Substitutions in a nanobody against a CorA transporter

The nanobody covered a patch where a helix, short strands and a loop meet, offering aromatic and aliphatic side chains beside exposed backbone. This surface belongs to a CorA family divalent cation transporter from Campylobacter sputorum, and the sequence may represent just one domain. All structures were models, and all effects on binding were predicted from them rather than measured.

Target: MQKEVKMKFSSTQYLYFDYYDMLSIVTSESSVNFIFIKSQIYTEEENFCTSVDKEFFILALKKYVNMYKEKSSKYTKFVENHEKIFLDNSHEIKFANKYHTKKYEITNFLRKFADFTEALELCFNEQSFLKKQLKPIINELKIYKDELKDNLARLDDIYAHIISLRNDRITKDIYILTLASTIFLPLNLVTGFFWYEYKWNVFQ

Starting nanobody: QVQLQESGGGLVQAGGSLRLSCAVSGITVSSAIMYWYRQAPGKQRELVAIIQGKNFIVYADSAKGRFTISRDNTKNTVYLQMDNLKPEDTAVYYCNAARRDDRYWGQGTQVTVSS

Computed backbone of the complex, before any changes:
Amino acid sequence: MQKEVKMKFSSTQYLYFDYYDMLSIVTSESSVNFIFIKSQIYTEEENFCTSVDKEFFILALKKYVNMYKEKSSKYTKFVENHEKIFLDNSHEIKFANKYHTKKYEITNFLRKFADFTEALELCFNEQSFLKKQLKPIINELKIYKDELKDNLARLDDIYAHIISLRNDRITKDIYILTLASTIFLPLNLVTGFFWYEYKWNVFQ
Amino acid sequence: QVQLQESGGGLVQAGGSLRLSCAVSGITVSSAIMYWYRQAPGKQRELVAIIQGKNFIVYADSAKGRFTISRDNTKNTVYLQMDNLKPEDTAVYYCNAARRDDRYWGQGTQVTVSS
Repeated sequence: MQKEVKMKFSSTQYLYFDYYDMLSIVTSESSVNFIFIKSQIYTEEENFCTSVDKEFFILALKKYVNMYKEKSSKYTKFVENHEKIFLDNSHEIKFANKYHTKKYEITNFLRKFADFTEALELCFNEQSFLKKQLKPIINELKIYKDELKDNLARLDDIYAHIISLRNDRITKDIYILTLASTIFLPLNLVTGFFWYEYKWNVFQ
Repeated sequence: QVQLQESGGGLVQAGGSLRLSCAVSGITVSSAIMYWYRQAPGKQRELVAIIQGKNFIVYADSAKGRFTISRDNTKNTVYLQMDNLKPEDTAVYYCNAARRDDRYWGQGTQVTVSS
């Protein structure tokens, strides 16, 4: 197969062409295109394609899986650490500021993870000679995808709890002010009344 | 016309290090997918490491963390740095280049790790 220019894509996807299929894997640091023709695998180079065996393809996929696994693990550690810190330091305002940024990061990562998983599922469906090797990889990806969704839910739970504690504190402050007013208002009236009676009856 | 020549093998004590070299002529290493394989006596040939393009590098599980593949485009040479060697690493190490549908093999270099 001969090509003049390597195709570049913005996201990981599985593509259908007239005489071949393509799996394009795109990350922030790299991209690689795999082309499938009649149970043969090629990688797309600058000006040509090079045939590769099944072992090369599976190892390349495992490299990307490990990359996603490591990044997912970092997000899990972030969530666990902040759950631990929150329990120790209640009402941590710095986490509330970080929440929206981290939620955005994890949500974007989950979308990219989903793109990768979907592309591999299409590859699994279309390339029967790879099914045995792809099945365990796809199953592993689904586990990490579920972990990432759990991390988002846990992050949301921490934020909701912080907001609840803030609301409870505000309610407590209002109660304390009300209680103080309930005590001091009558006391001020009584004190002012006795002081006025004293001055009036100076003979006193 | 394409020739691959491995060098750098030999006898080393367990825990030692070796650097294998694969001098390539007839093709440019940057335009090929470069592989290192090894074959121990009585065993099937197994993949050790791959380097493709600018920085696409993959290692087999047995090599990960201990072996490093690299290349020098000016010398048209691919290297395999092997650290913390174990007797299990004893094998003939082969360099392989893939370009289009063509495959090129070196003669291999023996690596022996004594306990």

Numbering runs sequentially along each chain, without an antibody scheme. Both chains have an F56, and substitutions always refer to the binder.

The first design carried D101E in CDR3, where the aspartate only grazed target Y42 and S51. It ranked about level with the start, which remained the running best. The longer glutamate formed a hydrogen bond to Y42, apparently with little net benefit.

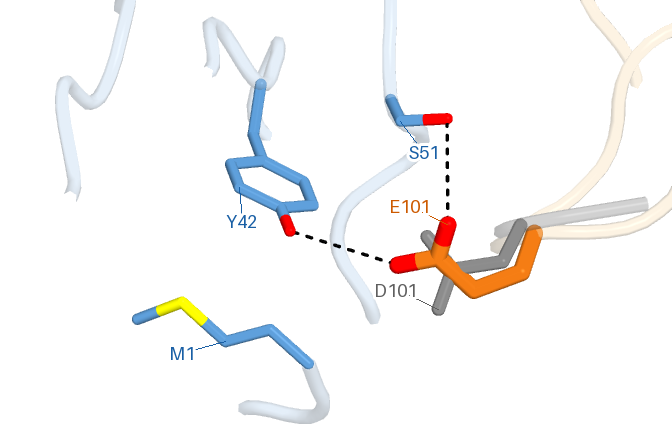
D101E near target M1, Y42 and S51, with the old side chain gray, the new one orange and target residues blue. Each close-up shows one of several predicted models, with close polar atoms joined by dashes; the text follows the consensus of the predictions, so the two can differ.

R100K changed a CDR3 arginine that lay against target F48 and made hydrogen bonds involving backbone with T50 and S51. Computed binding hardly moved, and arginine stayed. Lysine kept the F48 packing, the T50 bond and the backbone pairing with S51, although binder R103 lost a bond to S51. Another long, flexible cation seemed an adequate replacement.

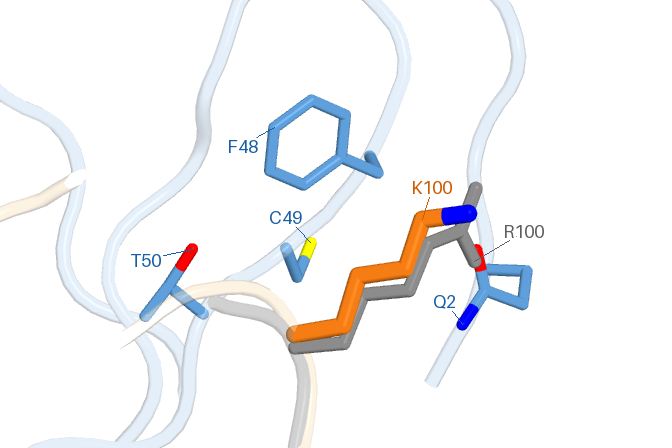
R100K with target Q2, F48, C49 and T50.

R103N replaced the CDR3 arginine that hydrogen-bonded to target S51, including its backbone. The design ranked far worse. It had no reliable pose, but asparagine was plausibly too short to reach the same partners.

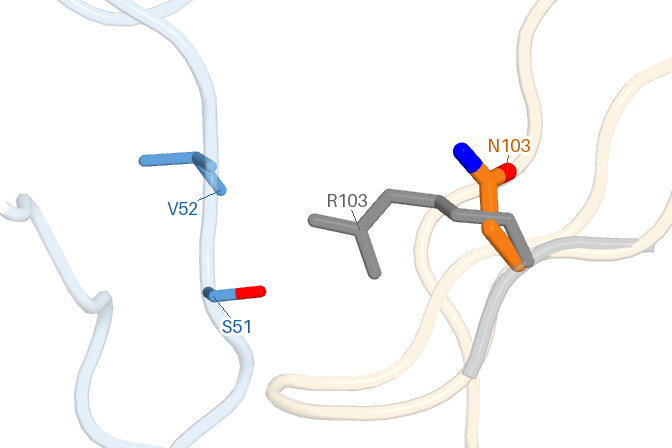
R103N overlaid on the earlier pose, with target S51 and V52.

In CDR1, Y35K removed a ring that rested on target F56. This design was predicted to bind more weakly. Its placement was uncertain, though a charged side chain would probably suit that phenylalanine less well than tyrosine did.

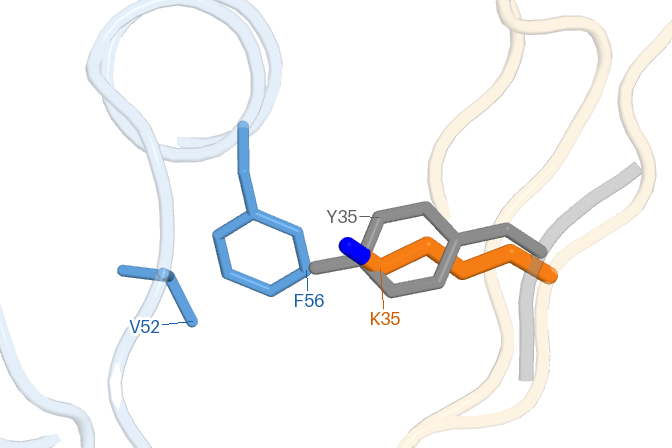
Y35K beside target V52 and F56.

R100P altered the arginine that packed against target F48 and paired its backbone with S51. Computed binding fell sharply, and no dependable pose emerged. Proline lacks an amide hydrogen and restricts the chain, either of which could have disrupted the pairing.

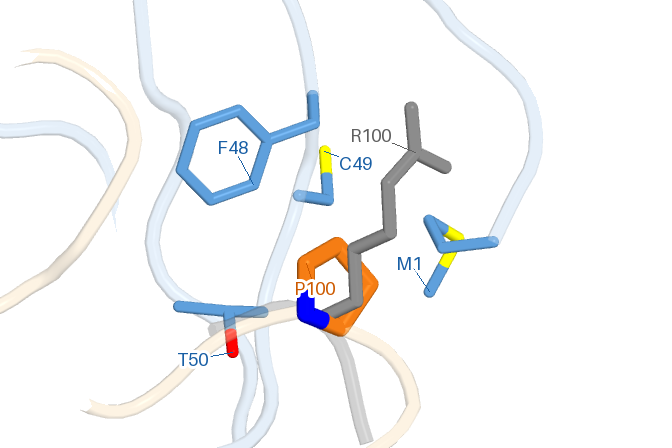
R100P with target M1, F48, C49 and T50.

R100I put isoleucine in place of the same arginine, beside target F48, T50 and S51. It came out far behind in the prediction. The binding geometry was unresolved; unlike lysine, isoleucine is uncharged and branches next to the backbone, which may have fitted this site poorly.

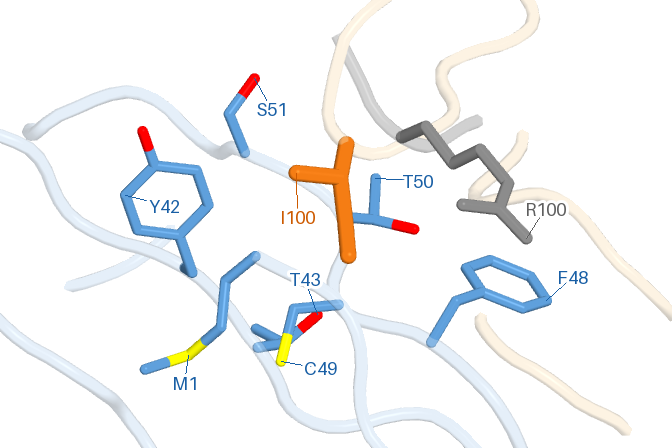
R100I overlaid on the earlier pose, with target residues including F48, T50 and S51.

F56Y/I57Q changed neighboring CDR2 residues. Binder F56 had packed against target F56, A60 and Y64, while I57 made a backbone hydrogen bond with target K63. The pair ranked much worse, without a trustworthy pose. Burying a new hydroxyl might have been costly, but the two effects could not be separated.

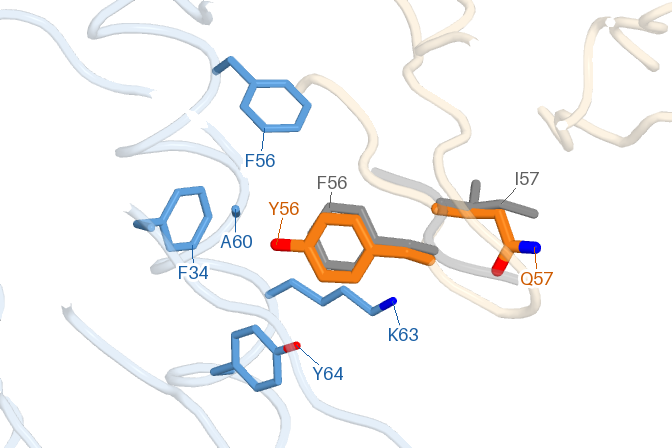
F56Y/I57Q with target F34, F56, A60, K63 and Y64.

V58Y enlarged a CDR2 valine that touched L59 on the target helix. Predicted binding was much weaker. The model could not place this nanobody with confidence, and a long, rigid ring may have crowded the helix.

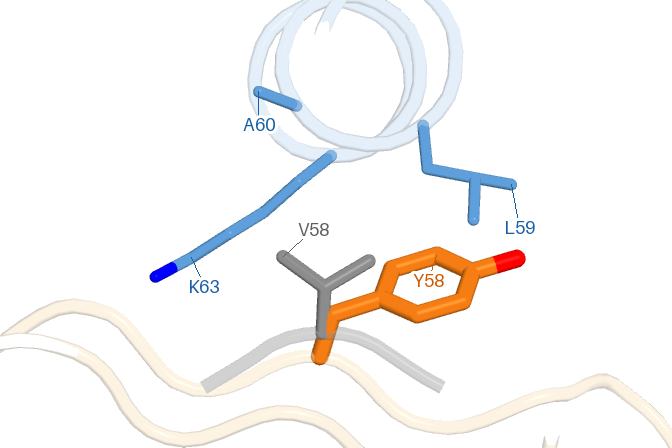
V58Y facing target L59, A60 and K63.

F56E exchanged the binder ring lying against target F56, A60 and Y64 for a carboxylate. Computed binding went down steeply. No clear pose was found, consistent with the cost of stripping water from a charge in a largely nonpolar site.

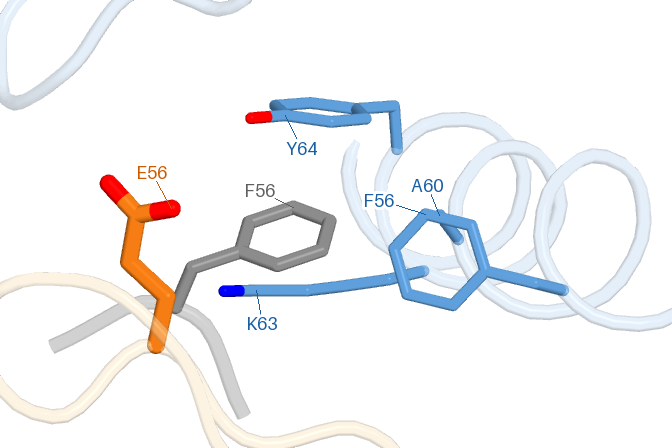
F56E with target F56, A60, K63 and Y64.

F56N placed a neutral amide at that position, again replacing the ring against target F56, A60 and Y64. This design ranked far worse too, with an uncertain pose. Charge alone therefore seemed an incomplete explanation: both glutamate and asparagine gave up hydrophobic surface.

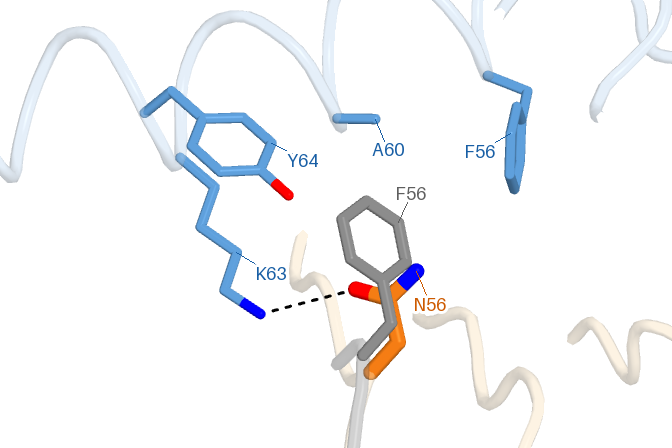
F56N with target F56, A60, K63 and Y64.

Q52W replaced a CDR2 glutamine that hydrogen-bonded to target T43 and E45. The design was predicted to bind more tightly and became the running best. Tryptophan gave up those bonds and packed against target F56. Binder V58 also gained contact with target K63, while the two F56 residues lost touch. Covering the target's ring probably paid more than polar bonds for which water could compete.

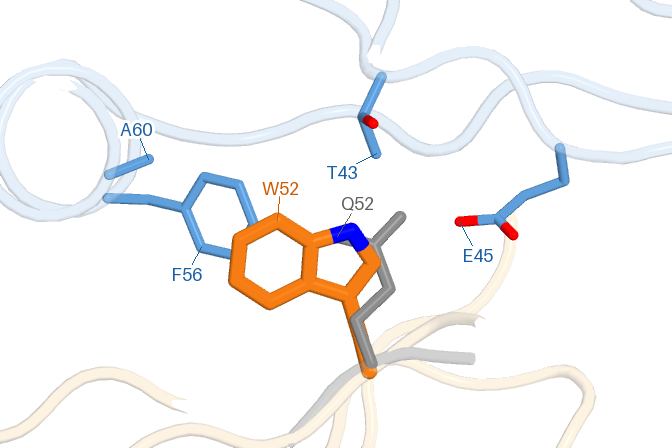
Q52W with target T43, E45, F56 and A60.

On that background, D101N neutralized an aspartate that only brushed target M1, Y42 and S51. It came out ahead in the prediction and was carried forward with Q52W. Asparagine still made just glancing contact with Y42 and S51, so contacts did not explain the gain. Removing negative charge may have helped, since glutamate had retained it and brought no improvement.

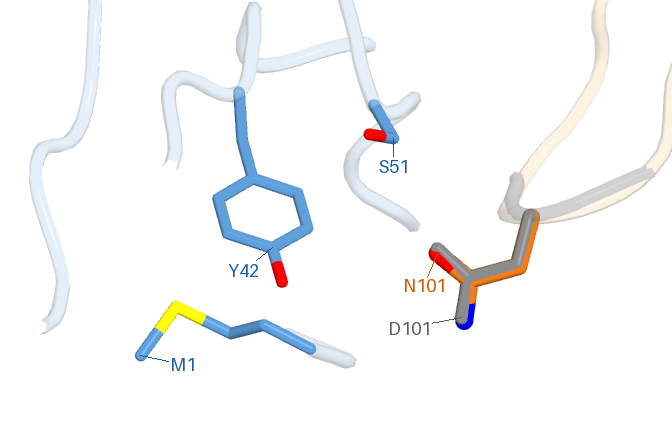
D101N near target M1, Y42 and S51.

Y35D substituted aspartate for the tyrosine resting on target F56. The design ranked far below the running best and lacked a credible pose. With lysine also unfavorable, the site seemed to prefer a ring to a charge of either sign.

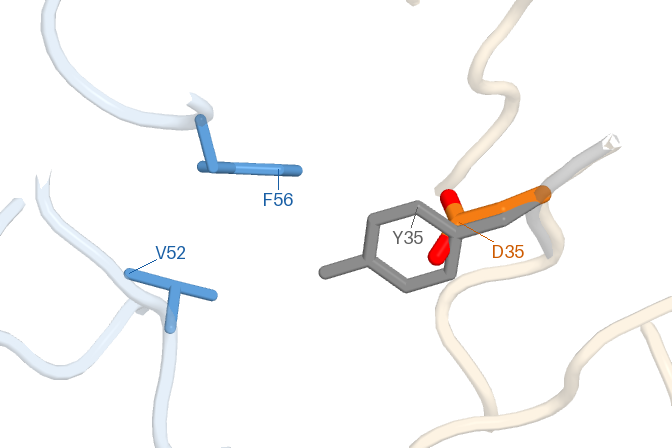
Y35D overlaid on the earlier pose, with target V52 and F56.

R100F introduced a ring where arginine packed against target F48 and bonded through backbone to T50 and S51. Computed binding went down. Phenylalanine preserved all these contacts, so they did not account for the loss. Of the replacements tried here, only lysine had held level, suggesting that positive charge or flexibility mattered.

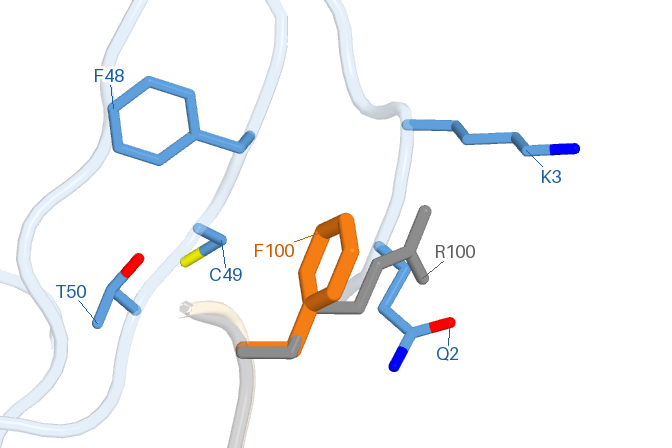
R100F with target Q2, K3, F48, C49 and T50.

I57E/V58L changed two CDR2 residues: I57 made the backbone bond with target K63, and V58 now touched L59 and K63. The pair ranked better and joined the running best. E57 kept the backbone bond, L58 reached target F56, L59, A60 and K63, and binder W52 gained contact with target V32. Leucine may have filled space that the bulkier tyrosine could not fit, and glutamate may have complemented the nearby lysine, but neither substitution was tested alone.

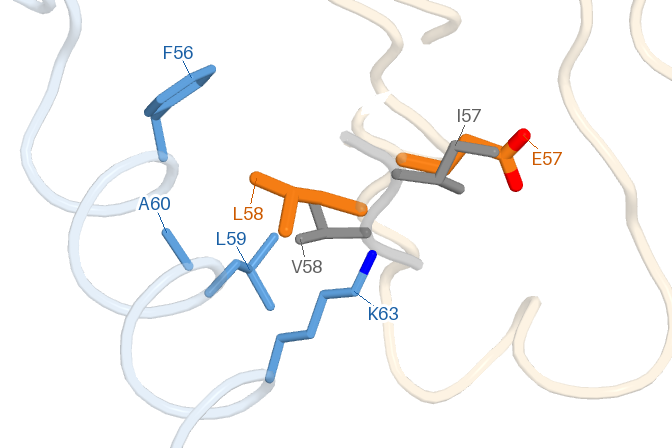
I57E/V58L with target F56, L59, A60 and K63.

F56L shrank the binder phenylalanine, which by then lay against target V32, K63 and Y64. The design came out about even in the prediction, and phenylalanine was retained. Leucine only skimmed target S30 and V32. Its hydrophobicity may explain why it fared better than glutamate or asparagine, though W52 and L58 could also have made the ring less necessary.

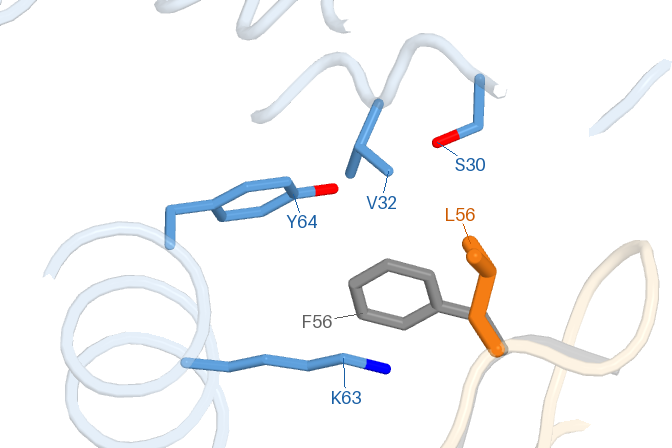
F56L with target S30, V32, K63 and Y64.

The best design overall carried Q52W/I57E/V58L/D101N. It ranked far better than the start, and its predicted interface was moderately confident.

Final nanobody: QVQLQESGGGLVQAGGSLRLSCAVSGITVSSAIMYWYRQAPGKQRELVAIIWGKNFELYADSAKGRFTISRDNTKNTVYLQMDNLKPEDTAVYYCNAARRNDRYWGQGTQVTVSS

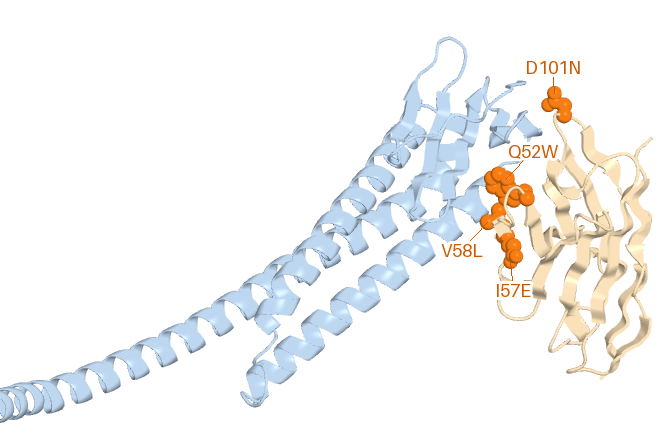
The final complex, with the target pale blue, the binder pale orange and side chains that differ from the start as orange spheres.

The predictions favored a hydrophobic cover over target F56, supplied by binder I33, Y35, I50, W52 and L58. They favored a ring at binder position 35, tryptophan over glutamine at 52 and a nonpolar residue at 56. Leucine at 58 was favored together with glutamate at 57, whose backbone bonded to target K63.

In CDR3, binder R99 and R100 covered target F48, with position 100 also bonding through backbone to target T50 and S51. The predictions favored a long, flexible cation at 100, asparagine over aspartate at 101, and arginine over asparagine at 103, although R103's bonds were absent from the final model. They disfavored charge at 35, small or charged polar residues at 56, tyrosine at 58, and proline, isoleucine or phenylalanine at 100.